Interviewer: The target is a TerB family tellurite resistance protein from Ekhidna sp.: MNDKEKFRIMIQLALVDNQFEETERKFICDLAKQSNISSEELEEIITEELKKKTFEMDLNTDLGFDAKIEILADMVRVMKSDGKVYLSEIKFCEMIAKIFGFKEKSIGMLSKMLKDNGSADWPVLKDKMQKLKS

The starting binder is a nanobody: DVQLVESGGGLVQPGGSLRLSCAASESISSFDPMAWYRQGPGEQRELVAVIFGERIAFYADSVKGRFTISRDNAKNMVYLLMSNLRPEDTAVYYCNRYGEGPWGQGTQVTVSS

Modelled complex:
């Protein structure tokens, strides 16, 4: 899995309808500490995305099943990080899920599971996502 | 209630270009993603492009690299720039919020040699 790609998508989600809020920034930074992305690399990605005016999403659909679920789960966590969820963020996550080959309702299911558990019960989550493939 | 009116369609030759416009009757929330759809003769309506805010666009594979969606929230406008048009792009094109909704009359695009 390309960790830079994952963090780029999460930053794009955070920028969908508002400026990059400090709560979302802190959450993304904390996730980066658990990954192969240095703080310098993360700041470069943030700077690049903030400079863009308009761009076409270029998603890598060759990712494996587990990688796609990890990305969607982390996107849902970012979306919920400040306690406010906007329709545009939901729709963005649903679009990414569809491109990855999942039903749109998979985002609602992820949101429910991640809230109810605090941490992912990975085997259960994967089983449910397998059943939500388009 | 925001009303959306599509315009800019017409008859063009293969390889030609058109710019479709979608005018909103009042300010559309910058948080509502906007989309273009199309429906060819005897076909189901399909998603062509989506824009989130003014920044992030998604495209159907059939139009990627040829079509560009854009949005000017200050003018309450959404655009679809279509280039290198092909006969299979012939359809009625509709603008709406991304998702299901009531559909307007659309604007006809016909690509014919």
């Amino acid at each position: 899995m390309n960790d830079k790609e994952k963090f780029r998508i999460m930053i794009q989600l955070a920028l969908v309808d508002n400026q990059f809020e400090e709560t979302e920034r802190k959450f993304i930074c904390d996730l980066a500490k658990q990954s192969n992305i240095s703080s310098e690399e993360l700041e470069e990605i943030i700077t690049e995305e903030l400079k863009k005016k308009t761009f076409e999403m270029d998603l890598n659909t060759d990712l494996g099943f587990d990688a796609k679920i990890e990305i969607l789960a982390d996107m849902v966590r970012v979306m919920k990080s400040d306690g406010k969820v906007y329709l545009s963020e939901i729709k963005f996550c649903e679009m990414i899920a569809k491109i990855f080959g999942f039903k749109e309702k998979s985002i609602g299911m992820l949101s429910k599971m991640l809230k109810d558990n605090g941490s992912a019960d990975w085997p259960v989550l994967k089983d449910k996502m397998q059943k939500l493939k388009s | 209630d925001v009303q959306l009116v599509e315009s800019g369609g017409g008859l063009v030759q293969p390889g030609g270009s058109l710019r479709l416009s979608c005018a909103a009757s009042e300010s559309i929330s910058s948080f509502d993603p906007m989309a273009w759809y199309r429906q060819g003769p005897g076909e189901q309506r399909e998603l062509v492009a989506v824009i989130f805010g003014e920044r992030i666009a998604f495209y159907a594979d059939s139009v990627k690299g040829r079509f560009t969606i854009s949005r000017d929230n200050a003018k309450n406008m959404v655009y679809l720039l279509m280039s290198n048009l092909r006969p299979e792009d012939t359809a009625v094109y509709y603008c709406n919020r991304y998702g299901e909704g009531p559909w307007g009359q659309g604007t006809q695009v016909t690509v014919s040699s």

Where do they meet?

Designer: The site combines target helix residues, including Q12, V16, K91, F92, M95 and I99, with a loop around target F55 and M57. The binder's CDR2 pairs its backbone with that loop and sets hydrophobic side chains against the helices, while CDR1 and CDR3 add contacts. Numbering is sequential along each chain and follows no antibody scheme. All structures and binding outcomes here are computed, not measured.

Interviewer: What do the binder substitutions V50→S and Y59→L do together?

Designer: The variant is predicted to bind much more weakly. In the parent sequence, meaning the best design so far, these CDR2 residues touch target M95 and E56, respectively. The variant has no reliable placement, so its contacts are unknown. Polar serine may suit methionine poorly, or the tyrosine ring may be missed.

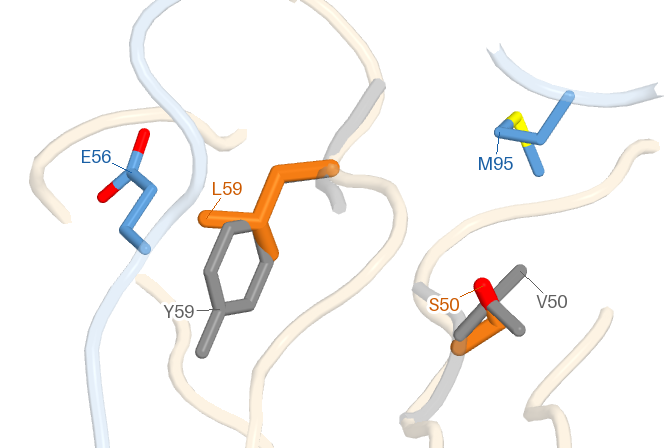
V50→S and Y59→L are overlaid on the parent pose near target E56 and M95, with old side chains gray, new ones orange and target residues blue. The close-ups each come from a single predicted structure, whose polar contacts are dashed; the text follows the consensus of the predictions, so the two can differ.

Interviewer: What about I56→V with F58→M, also in CDR2?

Designer: The pair is computed to be unfavorable. Binder I56 contacts target Q12, F55, M57 and F92, while binder F58 lies against target M57, F92, M95, I96 and I99. The new arrangement is uncertain, but smaller side chains may fill this largely hydrophobic surface less well.

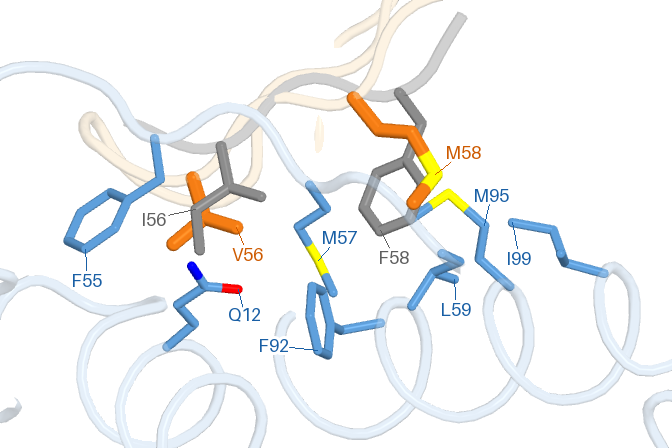
I56→V and F58→M are shown with target Q12, F55, M57, F92, M95 and I99.

Interviewer: And E54→Y?

Designer: Predicted binding is essentially unchanged, and the parent sequence stays. Both residues at this CDR2 position hydrogen-bond to target T54 through their backbone, which may explain why exchanging a charge for a ring matters little.

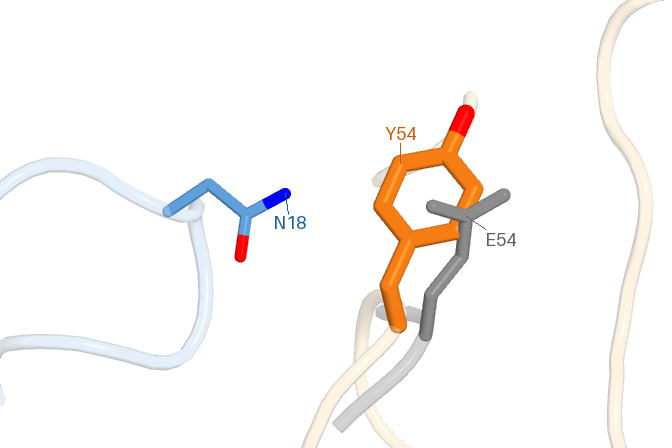
E54→Y is shown with target N18.

Interviewer: How does F58→E fare?

Designer: It is predicted to destabilize the complex greatly. No dependable pose emerges, but glutamate would bring a charge into the patch around target F92, M95 and I99. Shedding water there without a compensating partner is probably costly.

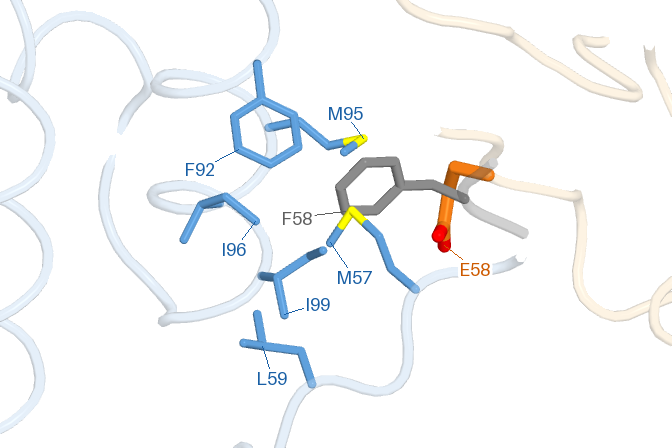
F58→E appears among target M57, L59, F92, M95, I96 and I99.

Interviewer: What happens with F52→V?

Designer: The predicted effect is strongly negative. This CDR2 phenylalanine rests against target V16, K91 and F92. The variant cannot be placed with confidence; a short, branched valine plausibly fails to span those residues.

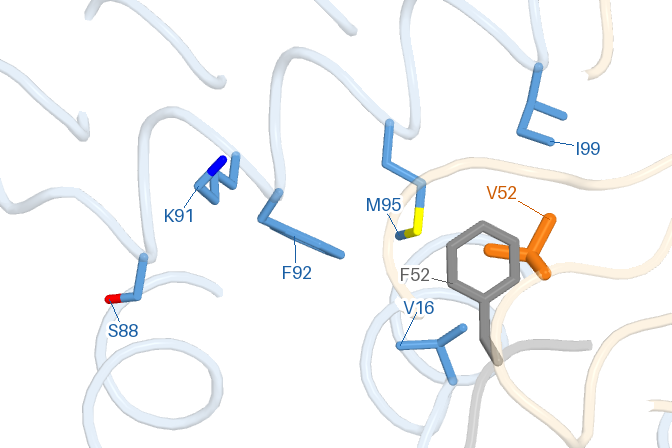
F52→V is drawn with target V16, S88, K91, F92, M95 and I99.

Interviewer: Suppose F52→V comes with Y59→N?

Designer: That variant is also predicted to bind far more weakly, and its geometry is unresolved. It removes both the ring beside target F92 and the ring beside target E56. Since F52→V alone has a large effect, asparagine's share is unclear.

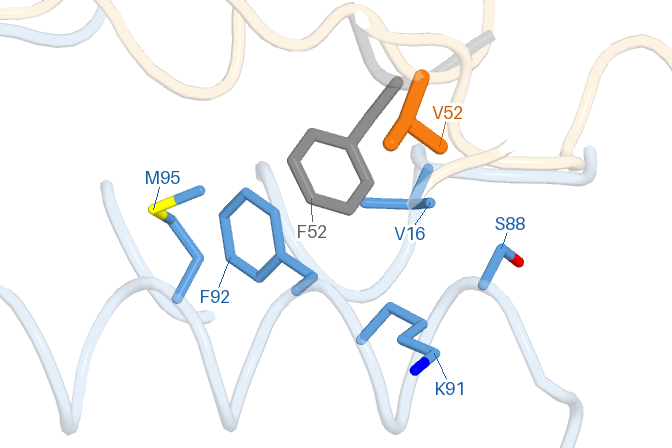
F52→V is overlaid on the parent pose beside target V16, S88, K91, F92 and M95.

Interviewer: What does F58→M do alone?

Designer: It is computed to be highly unfavorable, leaving no trustworthy pose. Methionine is hydrophobic, so the patch around target M95 and I99 may also prefer a flat, rigid ring. The contacts do not explain why the loss is milder when I56→V accompanies it.

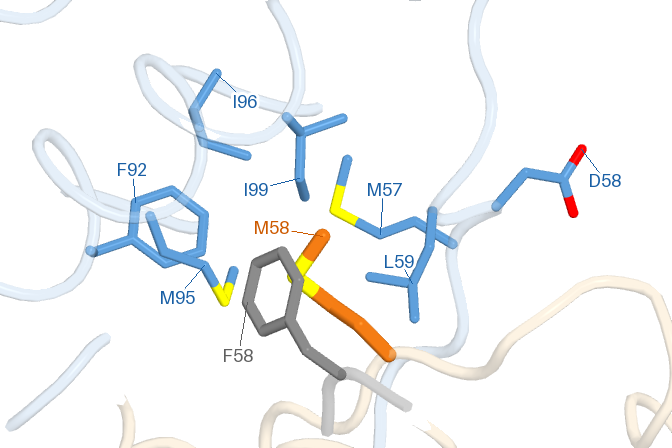
F58→M is shown with target M57, L59, F92, M95, I96 and I99.

Interviewer: How about I56→H with A57→Y?

Designer: This variant is predicted to bind more tightly and becomes the parent sequence. Binder H56 keeps isoleucine's contacts with target F55 and F92 but loses Q12 and M57. Binder Y57 preserves the backbone hydrogen bonds to target F55 and M57 and adds packing against T54.

CDR1 shifts too: its D32 gains a salt bridge to target K91, its F31 trades target D17 for S88, and its P33 moves from target S88 and K91 to M95. The added packing and charge pairing may help, but neither substitution can be credited separately.

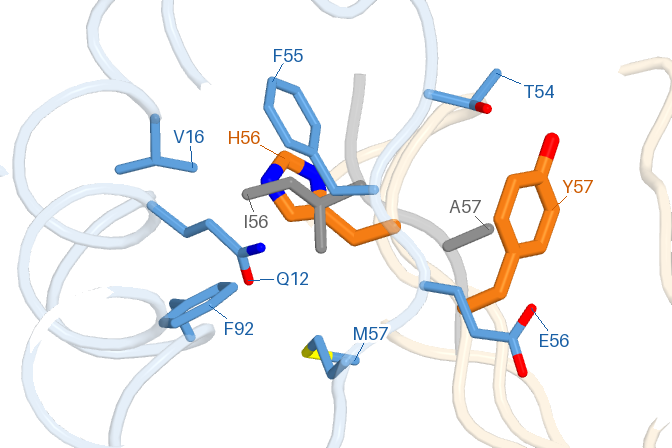
I56→H and A57→Y appear with target Q12, T54, F55, M57 and F92.

Interviewer: What does F31→Y do in CDR1?

Designer: The predicted effect is neutral, so it is not carried forward. Phenylalanine touches target S88 and K91, whereas tyrosine touches L87 and S88. That looks like an even trade, with no hydrogen bond apparent for the added hydroxyl.

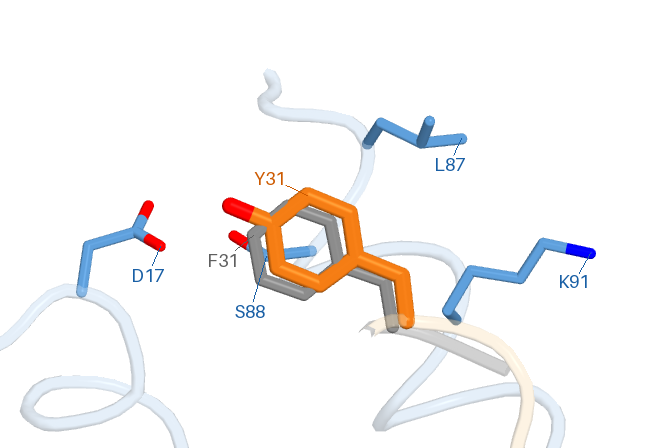
F31→Y is shown beside target D17, L87, S88 and K91.

Interviewer: And R55→Y with Y59→E, in CDR2?

Designer: Together they are predicted to destabilize the complex severely. Binder R55 lies against target K53 and F55 and hydrogen-bonds to their backbones, while binder Y59 touches target E56. The variant has no convincing placement. Removing a positive charge and adding a negative one near target E56 and D58 could cause repulsion, though either substitution might dominate.

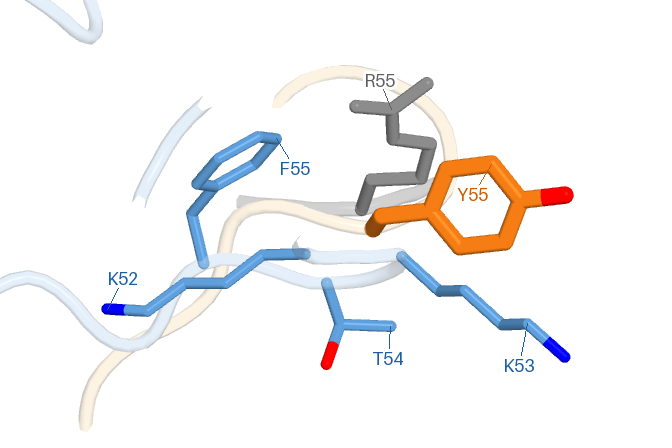
R55→Y is overlaid on the parent pose near target K52, K53, T54 and F55.

Interviewer: What about Y98→H in CDR3?

Designer: It is computed to be favorable and joins the parent sequence. Tyrosine contacts target K98 and hydrogen-bonds to it through the backbone. Histidine retains both interactions and also meets target M95 and I99, while binder V50 gains contact with target I99. The smaller ring may fit more closely against this helix.

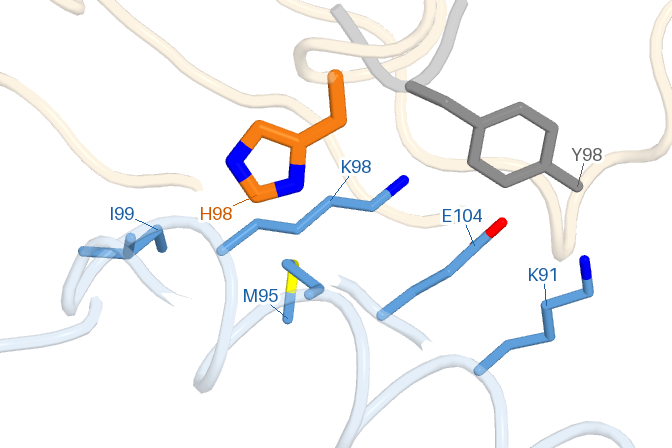
Y98→H is drawn with target K91, M95, K98, I99 and E104.

Interviewer: How does Y57→L compare?

Designer: It is predicted to stabilize the complex, so leucine is kept. The backbone bonds to target F55 and M57 persist, while side-chain packing moves from target T54 to E56. Binder H56 gains packing against target Q12 and a hydrogen bond to its backbone. Binder F52 reaches target S88, although binder V50 loses target I99. Leucine may let CDR2 settle better between loop and helices.

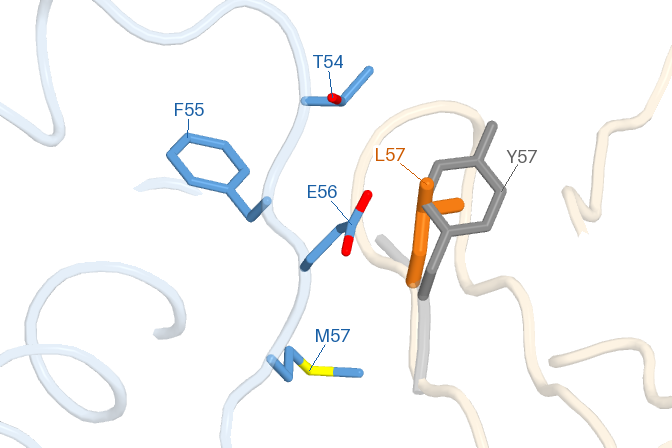
Y57→L appears alongside target T54, F55, E56 and M57.

Interviewer: What follows from F52→L with F58→H?

Designer: The predicted effect is negative. Binder L52 retains target K91, F92 and M95 but loses V16 and S88. Binder H58 touches target L59 and I99, as phenylalanine does in this parent sequence. Elsewhere, binder P33 loses target M95, and binder H56 loses packing against target Q12 and M57. Leucine's shorter reach or histidine's polarity could be responsible.

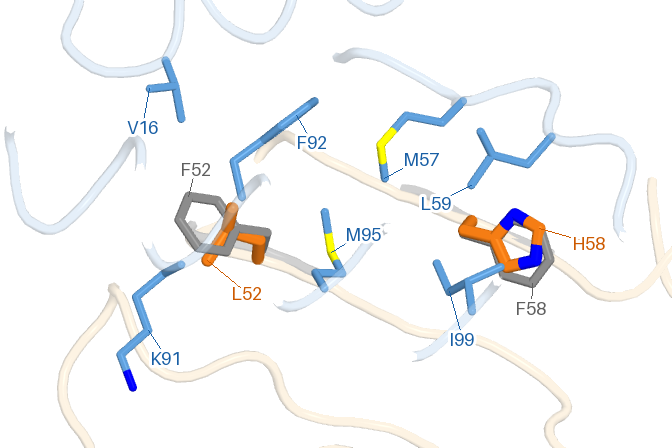
F52→L and F58→H are shown with target V16, L59, K91, F92, M95 and I99.

Interviewer: What does F31→Y do in the current parent sequence?

Designer: Predicted binding again stays about level, and phenylalanine remains. Tyrosine keeps target S88 and K91 and adds L87, while binder V50 regains target I99. Extra contacts evidently need not improve a prediction.

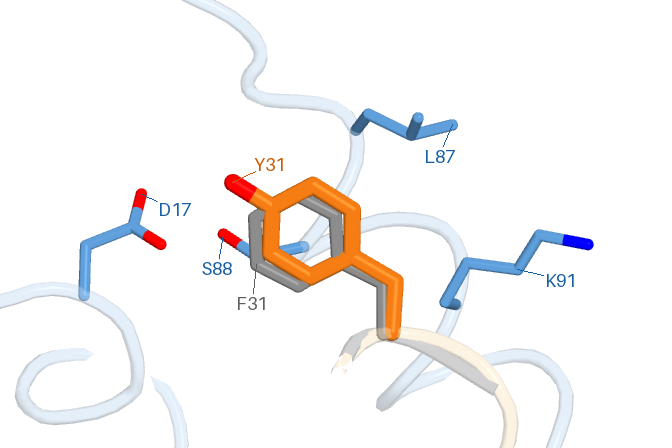
F31→Y is drawn near target D17, L87, S88 and K91.

Interviewer: And H56→V with F58→M?

Designer: The variant is predicted to bind much more weakly. Binder H56 hydrogen-bonds to the backbone of target Q12 and nestles among target Q12, V16, F55, M57 and F92. Valine's side chain cannot make that bond, and methionine removes the ring beside target L59 and I99. The pose is uncertain, and the earlier F58→M result suggests methionine could account for much of the loss.

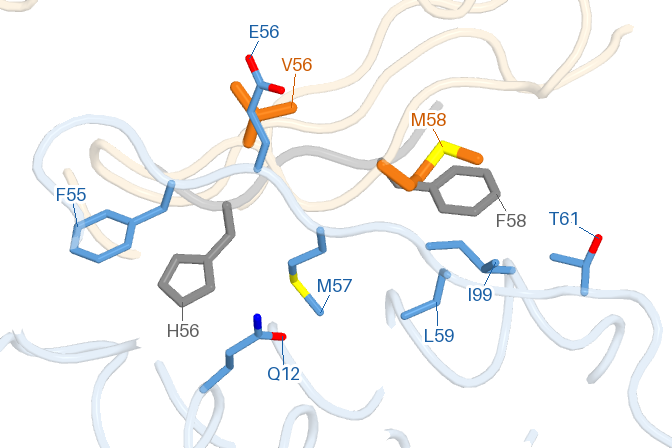
H56→V and F58→M appear with target Q12, F55, M57, L59 and I99.

Interviewer: What about Y59→D?

Designer: It is computed to be strongly unfavorable. Tyrosine rests against target E56, and the variant yields no reliable structure of the complex. Aspartate probably sacrifices packing while putting like charges together. Leucine, asparagine and glutamate here also accompany large predicted losses, consistent with a need for the ring, though each comes with another substitution.

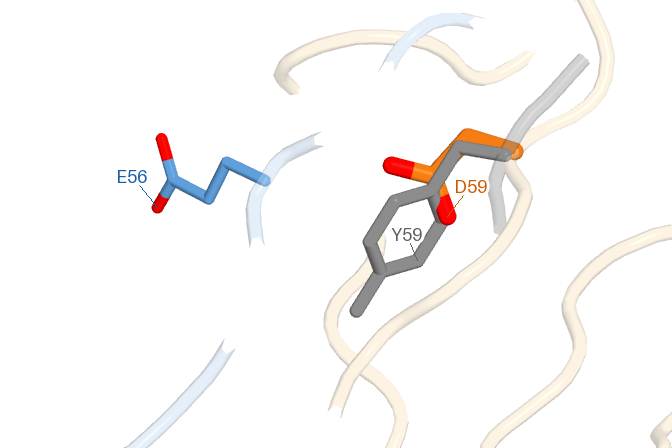
Y59→D is shown beside target E56.

Interviewer: Which design comes out best overall?

Designer: The one carrying I56→H, A57→L and Y98→H. It has a confidently modelled interface and is predicted to bind far more tightly than the start: DVQLVESGGGLVQPGGSLRLSCAASESISSFDPMAWYRQGPGEQRELVAVIFGERHLFYADSVKGRFTISRDNAKNMVYLLMSNLRPEDTAVYYCNRHGEGPWGQGTQVTVSS

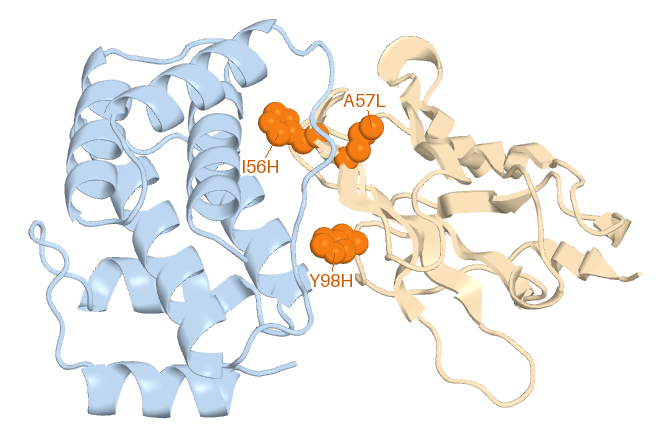
The whole complex shows the target in pale blue and the binder in pale orange, with the side chains from I56→H, A57→L and Y98→H as orange spheres.

Interviewer: What does this target want from a binder?

Designer: The predictions favor a CDR2 whose backbone, at binder positions 55 and 57, pairs with target F55 and M57. Around that pairing they favor aromatic rings: binder F52 against target V16 and F92, F58 against target L59 and I99, and Y59 against target E56. Leucine is preferred to tyrosine at binder position 57, and histidine to tyrosine at 98. Binder H56 offers packing and a hydrogen bond, though its benefit is never isolated. Modelled salt bridges join binder D32, framework K64 and E100 to target K91, D58 and K98, respectively.

Tyrosine is tolerated at binder positions 31 and 54 without predicted gain. The predictions argue against shrinking binder F52, removing the ring at 58, or placing acidic side chains at 58 or 59. They also suggest keeping binder V50 and R55, although that evidence comes only from paired substitutions.